# Side-chain changes in a minibinder against a RelE/ParE family toxin

The starting design was a 94-residue helical minibinder, modelled with three helices resting against a type II toxin-antitoxin system RelE/ParE family toxin from Atopobiaceae. All structures and binding outcomes here came from computation, not measurement.

Target sequence: MTALNRENTSRELMHSLALSTRGWQPMAKMLYALTFLEDAETIYSPRVRKHLESVLSMLETFPESGTLVSSEYLKSRYGGEVRRCDVAPFYIVYTYERSTDTVRIRGLVPQRSTH

Starting binder: MSEELKKRVEAALEKADIVEEAFDDLAEEVKSSKMEELREEFKKYVRNMKFLVKHGGSEEGLEQIVETNDRYLQNFASRAVDVLEEEDEKKKKQ

Backbone model:
């Protein structure tokens, strides 16, 4: 086994992985409905707020990770292809536009009200 | 989740961990604010990946990890190379 110092091996790894993606940003653009922001401000629990922040961060990285919604009520209310993520006792409801890499957070919905 | 999808997710996590170790090494050796900022940004990416996997990642989410991880790693590596070249040029001028 050839002994390489860690810096040289790490530099070599980065060079071997690197491809020209100049100017490309891997993270989605995040837009928030005013009503979502107003509802989020009413969350008292630090644990729920931290969970919400984690999910929003995750969606910036993996915008297609939310479950596609089968509810016709939610589809009618928010339009188009609607996705959701659990943040008990709520769902985050959002849409993702692939052509612009944009996540639009549409609402914060109590889980018991989304049949 | 299919066994095939599980294996691919595990491979993606392993690749990300290897790159994270490389960022740790480079930040220690280069000691620049740009490298440290990039390292922290990459750690955020890894945390988001692991969050999705740990919290019962939907098949959609796990598939997105598999489909996009290589592109993320390539982008972060390209940015790391840019920082390394910039820092190496600074050392030559000193």
């Amino acid at each position: 086994m050839t002994a390489l110092n860690r810096e040289n091996t790490s530099r070599e790894l980065m060079h071997s992985l690197a491809l020209s993606t100049r100017g490309w940003q891997p993270m989605a653009k995040m837009l928030y409905a005013l009503t979502f922001l107003e509802d989020a401000e009413t969350i008292y629990s630090p644990r729920v707020r931290k969970h919400l922040e984690s999910v929003l961060s995750m969606l910036e990285t993996f915008p297609e990770s939310g479950t596609l919604v089968s509810s016709e009520y939610l589809k009618s209310r928010y339009g188009g292809e609607v996705r959701r993520c659990d943040v008990a006792p709520f769902y985050i409801v959002y849409t993702y536009e692939r052509s612009t890499d944009t996540v639009r957070i549409r609402g914060l919905v109590p889980q018991r009200s989304t049949h | 989740m299919s066994e095939e999808l599980k294996k691919r997710v595990e491979a993606a996590l392993e690749k990300a961990d290897i790159v994270e170790e490389a960022f740790d090494d480079l930040a220690e050796e280069v000691k620049s604010s740009k490298m440290e900022e990039l390292r922290e940004e990459f750690k955020k990416y890894v945390r988001n990946m692991k969050f999705l996997v740990k919290h019962g990642g939907s098949e959609e989410g796990l598939e997105q990890i598999v489909e996009t991880n290589d592109r993320y790693l390539q982008n972060f590596a390209s940015r790391a190379v840019d920082v390394l070249e910039e820092e190496d040029e600074k050392k030559k001028k000193q």

The binder's first and third helices flanked target M14, and the third also reached target W24 and P26. The second helix covered target M58, T61 and F62. Each trial altered the best design so far, called the incumbent.

## Trial 1: N to D at position 48, M to F at 49, S to F at 78

Binder N48 had hydrogen-bonded to target S57 and T61, while M49 touched target F62 and S78 touched target A18. The variant was probably a much worse binder. D48 lost the bond to the target's S57 backbone, plausibly because aspartate cannot donate one as an amide does. F49 kept its partner, and F78 moved to target R22.

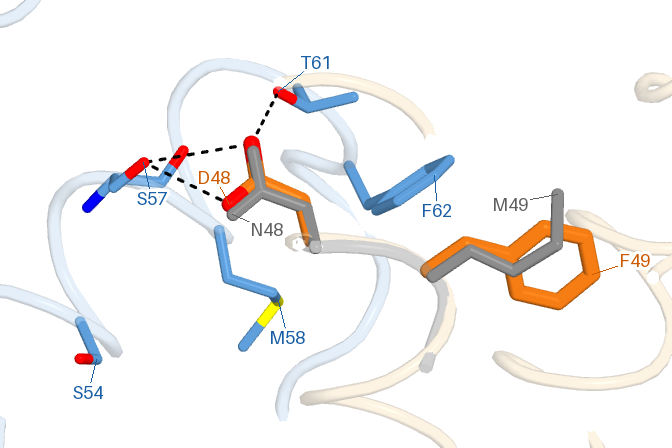
N to D at position 48 and M to F at 49 near target S57, T61 and F62, with old side chains gray, new ones orange and target residues blue. Only one of the repeated predictions is pictured each time, with dashes for its possible hydrogen bonds; only those that persist from model to model count as bonds in the text.

## Trial 2: E to F at position 29, E to D at 60, N to Q at 75

Binder E29 had sat near the like-charged target E7, binder E60 grazed target R83, and N75 hydrogen-bonded to target T21. Estimated affinity was close to the incumbent's, and the starting design stayed. F29 removed the repulsion, D60 formed a salt bridge with target R83, and Q75 bonded to the target's Q25 backbone instead. Lost packing on target M14 may have offset any gains.

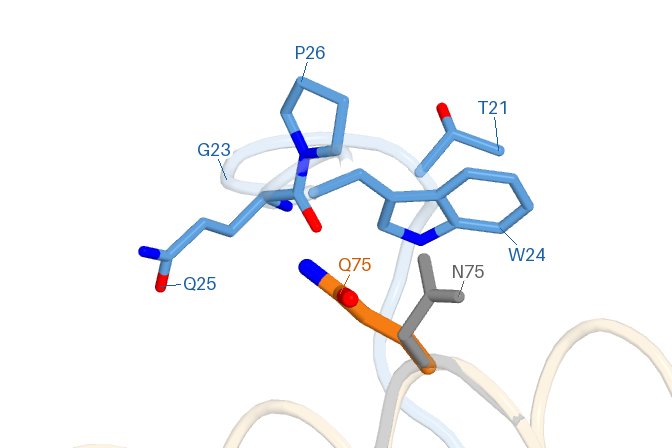
N to Q at position 75, beside target T21, W24 and Q25.

## Trial 3: R to K at position 71, Y to F at 72

Binder R71 had rested on target W24, and Y72 hydrogen-bonded to the backbone at target P26 and T61. The pair was a predicted improvement and became the incumbent. K71 stayed on target W24, while F72 packed against target W24, P26, M27 and T61. Shedding the hydroxyl may have let the ring settle into this largely nonpolar patch, though neither change was tested alone.

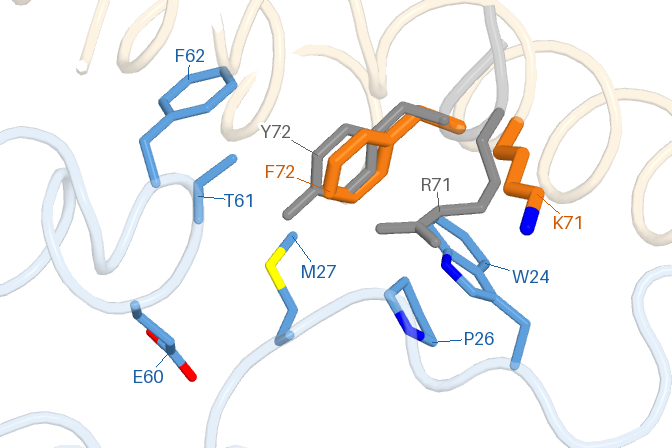
R to K at position 71 and Y to F at 72, among target W24, P26, M27 and T61.

## Trial 4: K to G at position 71, L to D at 84

Binder K71 had covered target W24, and L84 lay along target R11. With these changes, predicted affinity fell. G71 hardly reached the tryptophan. D84 gained a salt bridge to target R11, but binder L26 lost target S10 and M14. The charge pair apparently could not repay the lost packing, and glycine may also have loosened the helix.

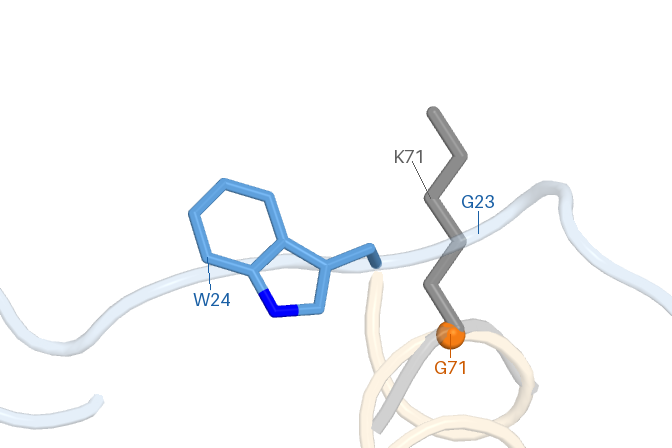
K to G at position 71, next to target G23 and W24.

## Trial 5: D to G at position 25, F to I at 51, E to R at 60

Binder D25 had bonded to target R6 and S10, F51 lay across target H51, S54, V55 and M58, and binder E60 made only glancing contacts. The variant was expected to associate about as readily as the incumbent, which stayed. G25 and I51 largely lost touch with the target, while R60 formed a salt bridge to target E64 that perhaps compensated.

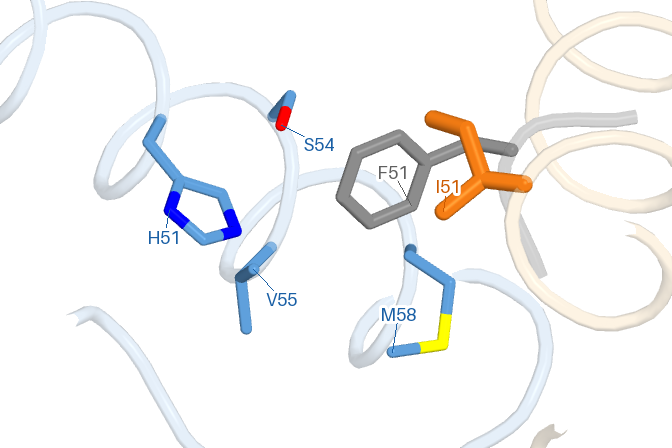
F to I at position 51, facing target H51, S54, V55 and M58.

## Trial 6: F to M at position 23, N to I at 75

Binder F23 had packed on target M14, and N75 touched target T21 and W24. This was probably a far weaker binder. M23 kept its partner, while I75 retained only target W24. The missing hydrogen bond to target T21 was a doubtful explanation, since trial 2 had tolerated that loss. Removing the ring at 23, or placing a beta-branched residue in the helix, may have mattered more.

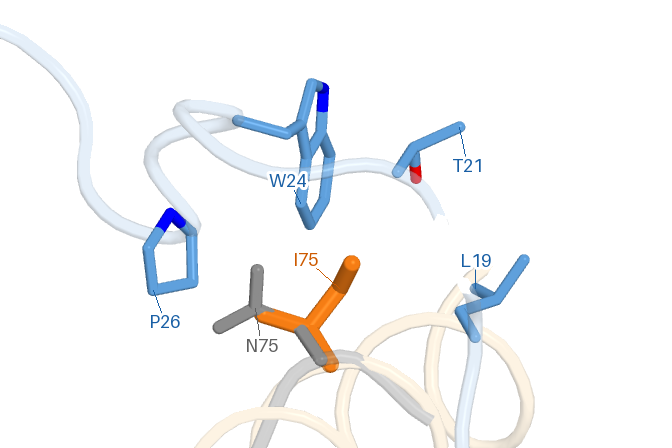
N to I at position 75, near target T21 and W24.

## Trial 7: L to I at position 26, F to L at 51

Binder L26 had touched target S10 and M14, and F51 spanned target H51 to M58. Affinity was estimated to be lower than the incumbent's. I26 added target R11, while L51 lost target H51 and V55. Reduced coverage could have contributed, but trial 5 had tolerated a greater loss there, so branching at 26 was also suspect.

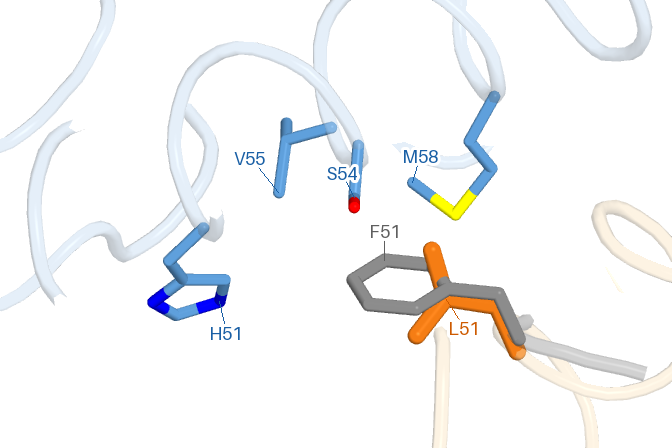
F to L at position 51, opposite target H51, S54, V55 and M58.

## Trial 8: Q to R at position 64, F to L at 72, A to S at 77

Binder Q64 had bonded to the target's E64 backbone, F72 filled the patch by target W24, and A77 nestled against target M14, L17 and A18. The prediction was a large regression. R64 paired with target E64 but approached the like-charged target R98. L72 kept only target W24, and S77 put a hydroxyl among nonpolar neighbors. Each could have contributed.

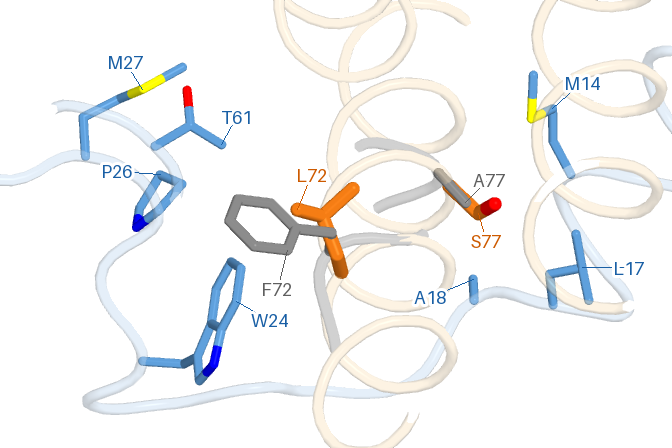
F to L at position 72 and A to S at 77, with target M14, L17, W24 and P26.

## Trial 9: E to D at position 60, R to E at 79

Binder E60 had only brushed target E64, L68 and R83, and R79 skimmed target P26. Computed affinity held steady, leaving the incumbent in place. D60 again bridged to target R83, and E79 made no lasting contact. Both positions seemed peripheral, and exposed salt bridges often earn little because water competes for the charges.

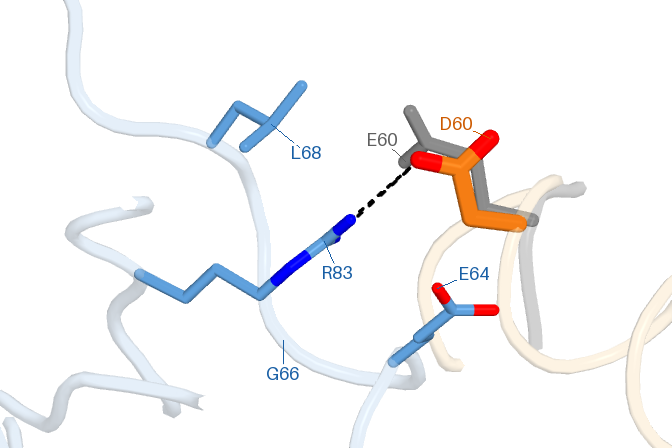
E to D at position 60, near target E64, L68 and R83.

## Trial 10: A to I at position 22, F to L at 23, A to V at 77

Binder A22 had touched target S10, while F23 and A77 both met target M14. The variant was predicted to associate much less readily. I22 added target L13 and M14, and L23 and V77 kept their partners. However, binder V19, N48 and F72 each lost packing, suggesting that extra bulk had shifted the helices.

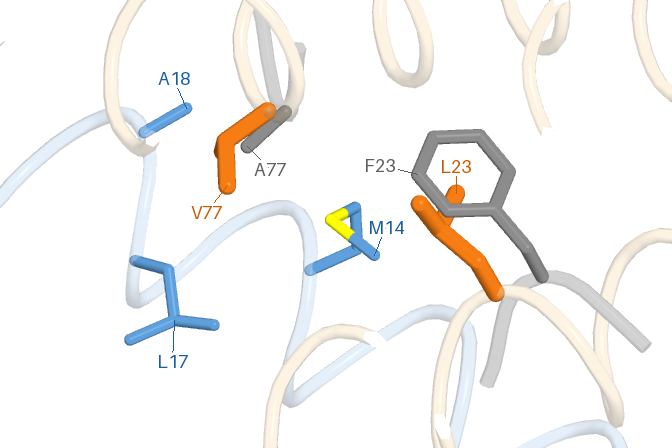
F to L at position 23 and A to V at 77, around target M14, L17 and A18.

## Trial 11: I to R at position 18, Y to R at 45, E to V at 60

Binder I18 had grazed target L13, Y45 packed on target T61 and F62, and binder E60 was loosely engaged. The result was probably a much poorer binder. R18 packed on target L13, and V60 remained marginal. R45 reached the target's P26 backbone, while binder F72 lost target W24, P26 and M27. The arginine may have disturbed the neighboring ring's fit.

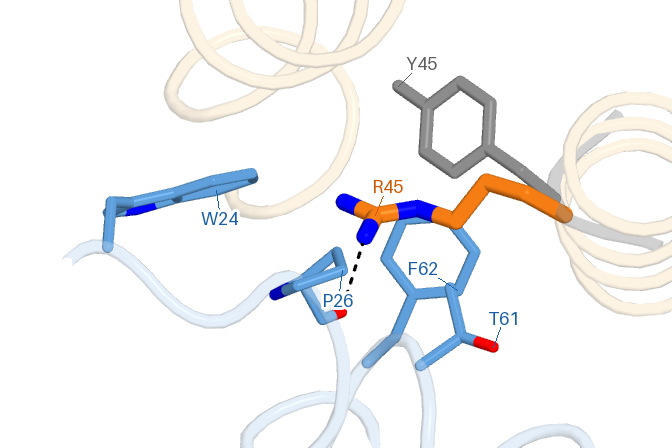
Y to R at position 45, with target W24, P26, T61 and F62.

## Trial 12: F to W at position 23, F to Y at 51

Binder F23 had leaned on target M14, and F51 on the helix bearing target H51 and S54. Estimated affinity came out below the incumbent's. W23 found no new partner, and Y51 hydrogen-bonded to target H51 but stopped packing on it and on target S54. Keeping both positions aromatic was apparently insufficient, perhaps because the larger side chains fitted less closely.

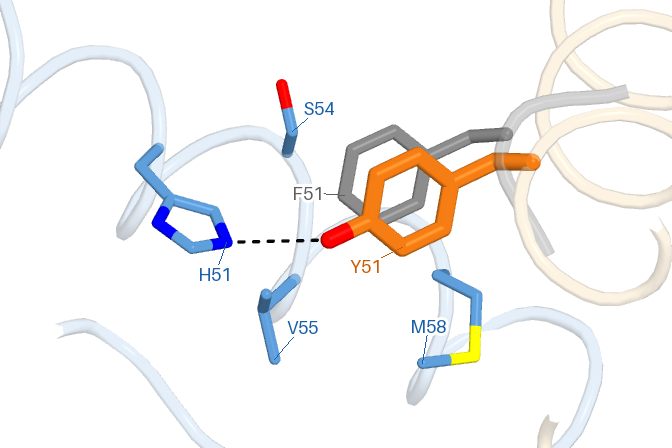
F to Y at position 51, alongside target H51, S54, V55 and M58.

## Trial 13: F to Q at position 51, A to M at 77

Binder F51 had covered target V55 and M58, and A77 sat against target M14, L17 and A18. This was predicted to be a large step backward. Q51 merely grazed target S54. M77 kept its neighbors, but binder V19, F72 and S78 each lost packing, as though methionine had wedged the surfaces apart.

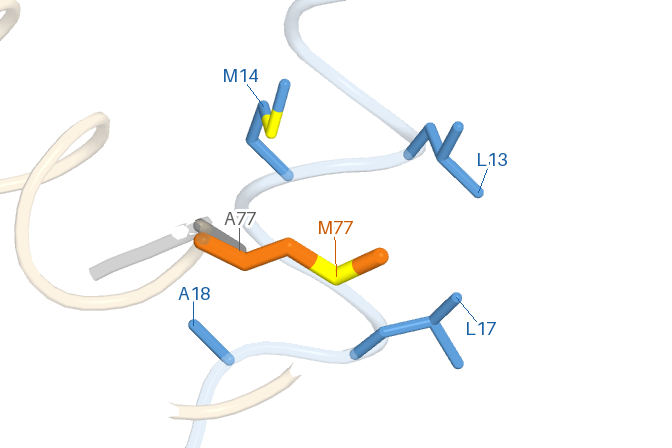
A to M at position 77, against target M14, L17 and A18.

## Trial 14: K to N at position 44, G to L at 61

Binder K44 had formed a salt bridge with target E60 in the starting model, and G61 lay lightly against target E64 and S65. Predicted affinity dropped sharply. N44 lacked the bridge, L61 pressed on target S65, and binder N48 lost packing on target S57 and T61. Leucine may have crowded a close approach, though the lost charge could also have mattered.

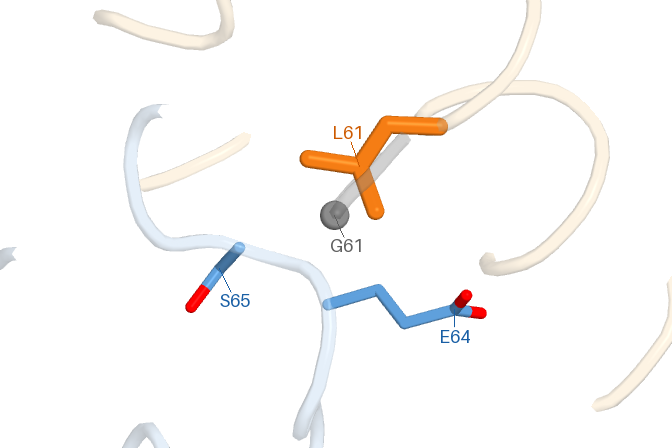
G to L at position 61, beside target E64 and S65.

## Trial 15: L to I at position 52, L to E at 84

Binder L52 had touched target M58, F62 and S65, and L84 lay on target R11. The variant was expected to associate far less readily. I52 lost target S65. E84 bonded to target R11 and H15, but binder V19 and L26 left target M14. As in trial 4, an acid at 84 coincided with poorer first-helix packing, suggesting that leucine helped support it.

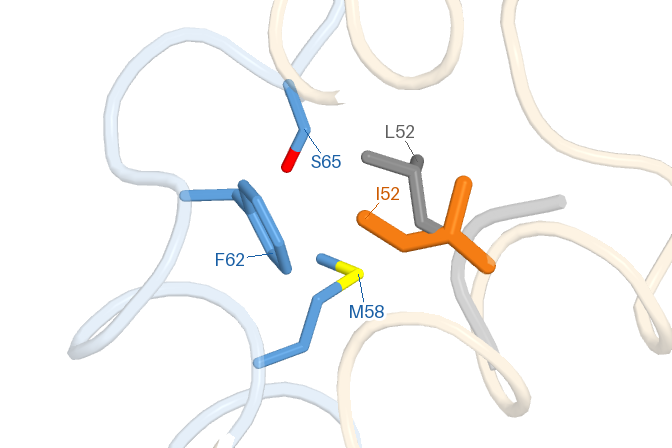
L to I at position 52, near target M58, F62 and S65.

## Trial 16: F to K at position 23, Y to R at 45

Binder F23 had contacted target M14, and Y45 covered target T61 and F62. The variant was probably a worse binder. K23 scarcely reached the methionine, R45 kept only target F62, and binder F72 lost target M27 and T61. Charged chains seemed poor substitutes for rings on these nonpolar surfaces.

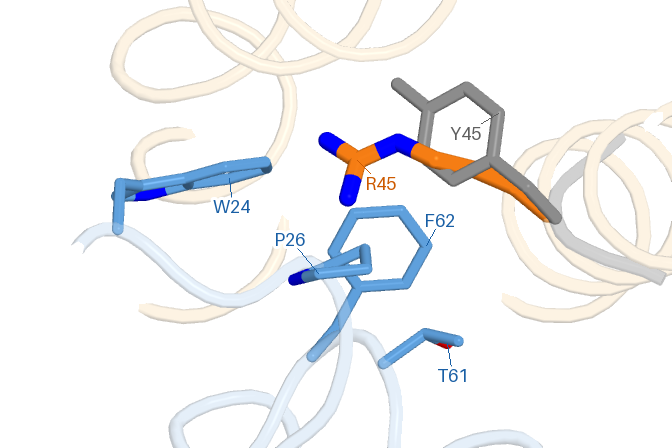
Y to R at position 45, near target T61 and F62.

## Trial 17: G to E at position 57, I to M at 65, N to Y at 75

Binder G57, in a loop, had made no lasting contact. I65 touched target F62, and N75 met target T21 and W24. Estimated affinity was higher than the incumbent's, so these changes were kept. E57 hydrogen-bonded to target T67 and the backbone of target D86, despite that aspartate's like charge. M65 stayed on target F62, and Y75 packed on target W24 and P26. The new loop contacts and added ring plausibly helped, but their shares could not be separated.

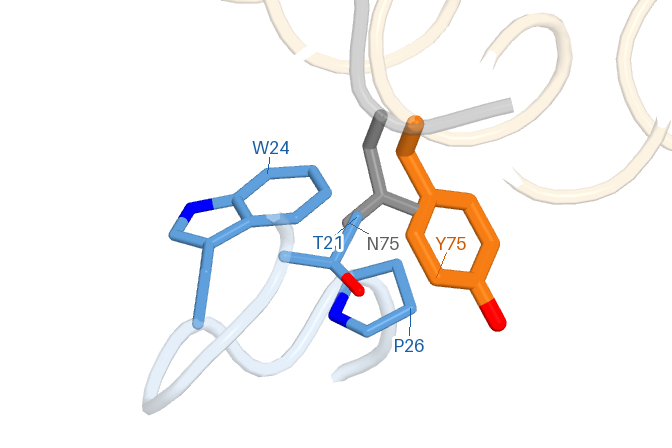
N to Y at position 75, with target T21, W24 and P26.

## The overall best design

The best design combined the changes from trials 3 and 17. It was predicted to bind better than the start, with a confidently modelled interface.

Final binder: MSEELKKRVEAALEKADIVEEAFDDLAEEVKSSKMEELREEFKKYVRNMKFLVKHGESEEGLEQMVETNDKFLQYFASRAVDVLEEEDEKKKKQ

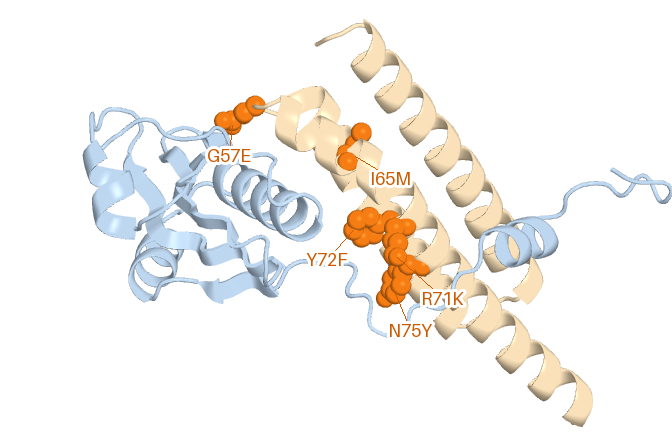
The final complex, with the target pale blue, the binder pale orange and side chains differing from the start as orange spheres.

## What this target wants from a binder

The predictions favored close nonpolar packing in three areas, although grouped changes made each position's preference an inference. Around target M14, they favored binder F23, L26 and a small A77, with L84 nearby on target R11. Around target W24 and P26, they favored rings at binder positions 72 and 75, beside K71.

Along target M58, T61 and F62, the favored binder residues were aromatic Y45, the hydrogen-bonding amide of N48, and nonpolar F51, L52 and M65, though isoleucine at 51 was tolerated in one combination. Binder E57 extended the interface with hydrogen bonds, beside a compact G61.

The predictions argued against enlarging binder positions 61 or 77, replacing F23, or putting arginine at 45 or an acid at 84. New salt bridges were no reliable route to better predicted binding, especially where they came at the expense of packing.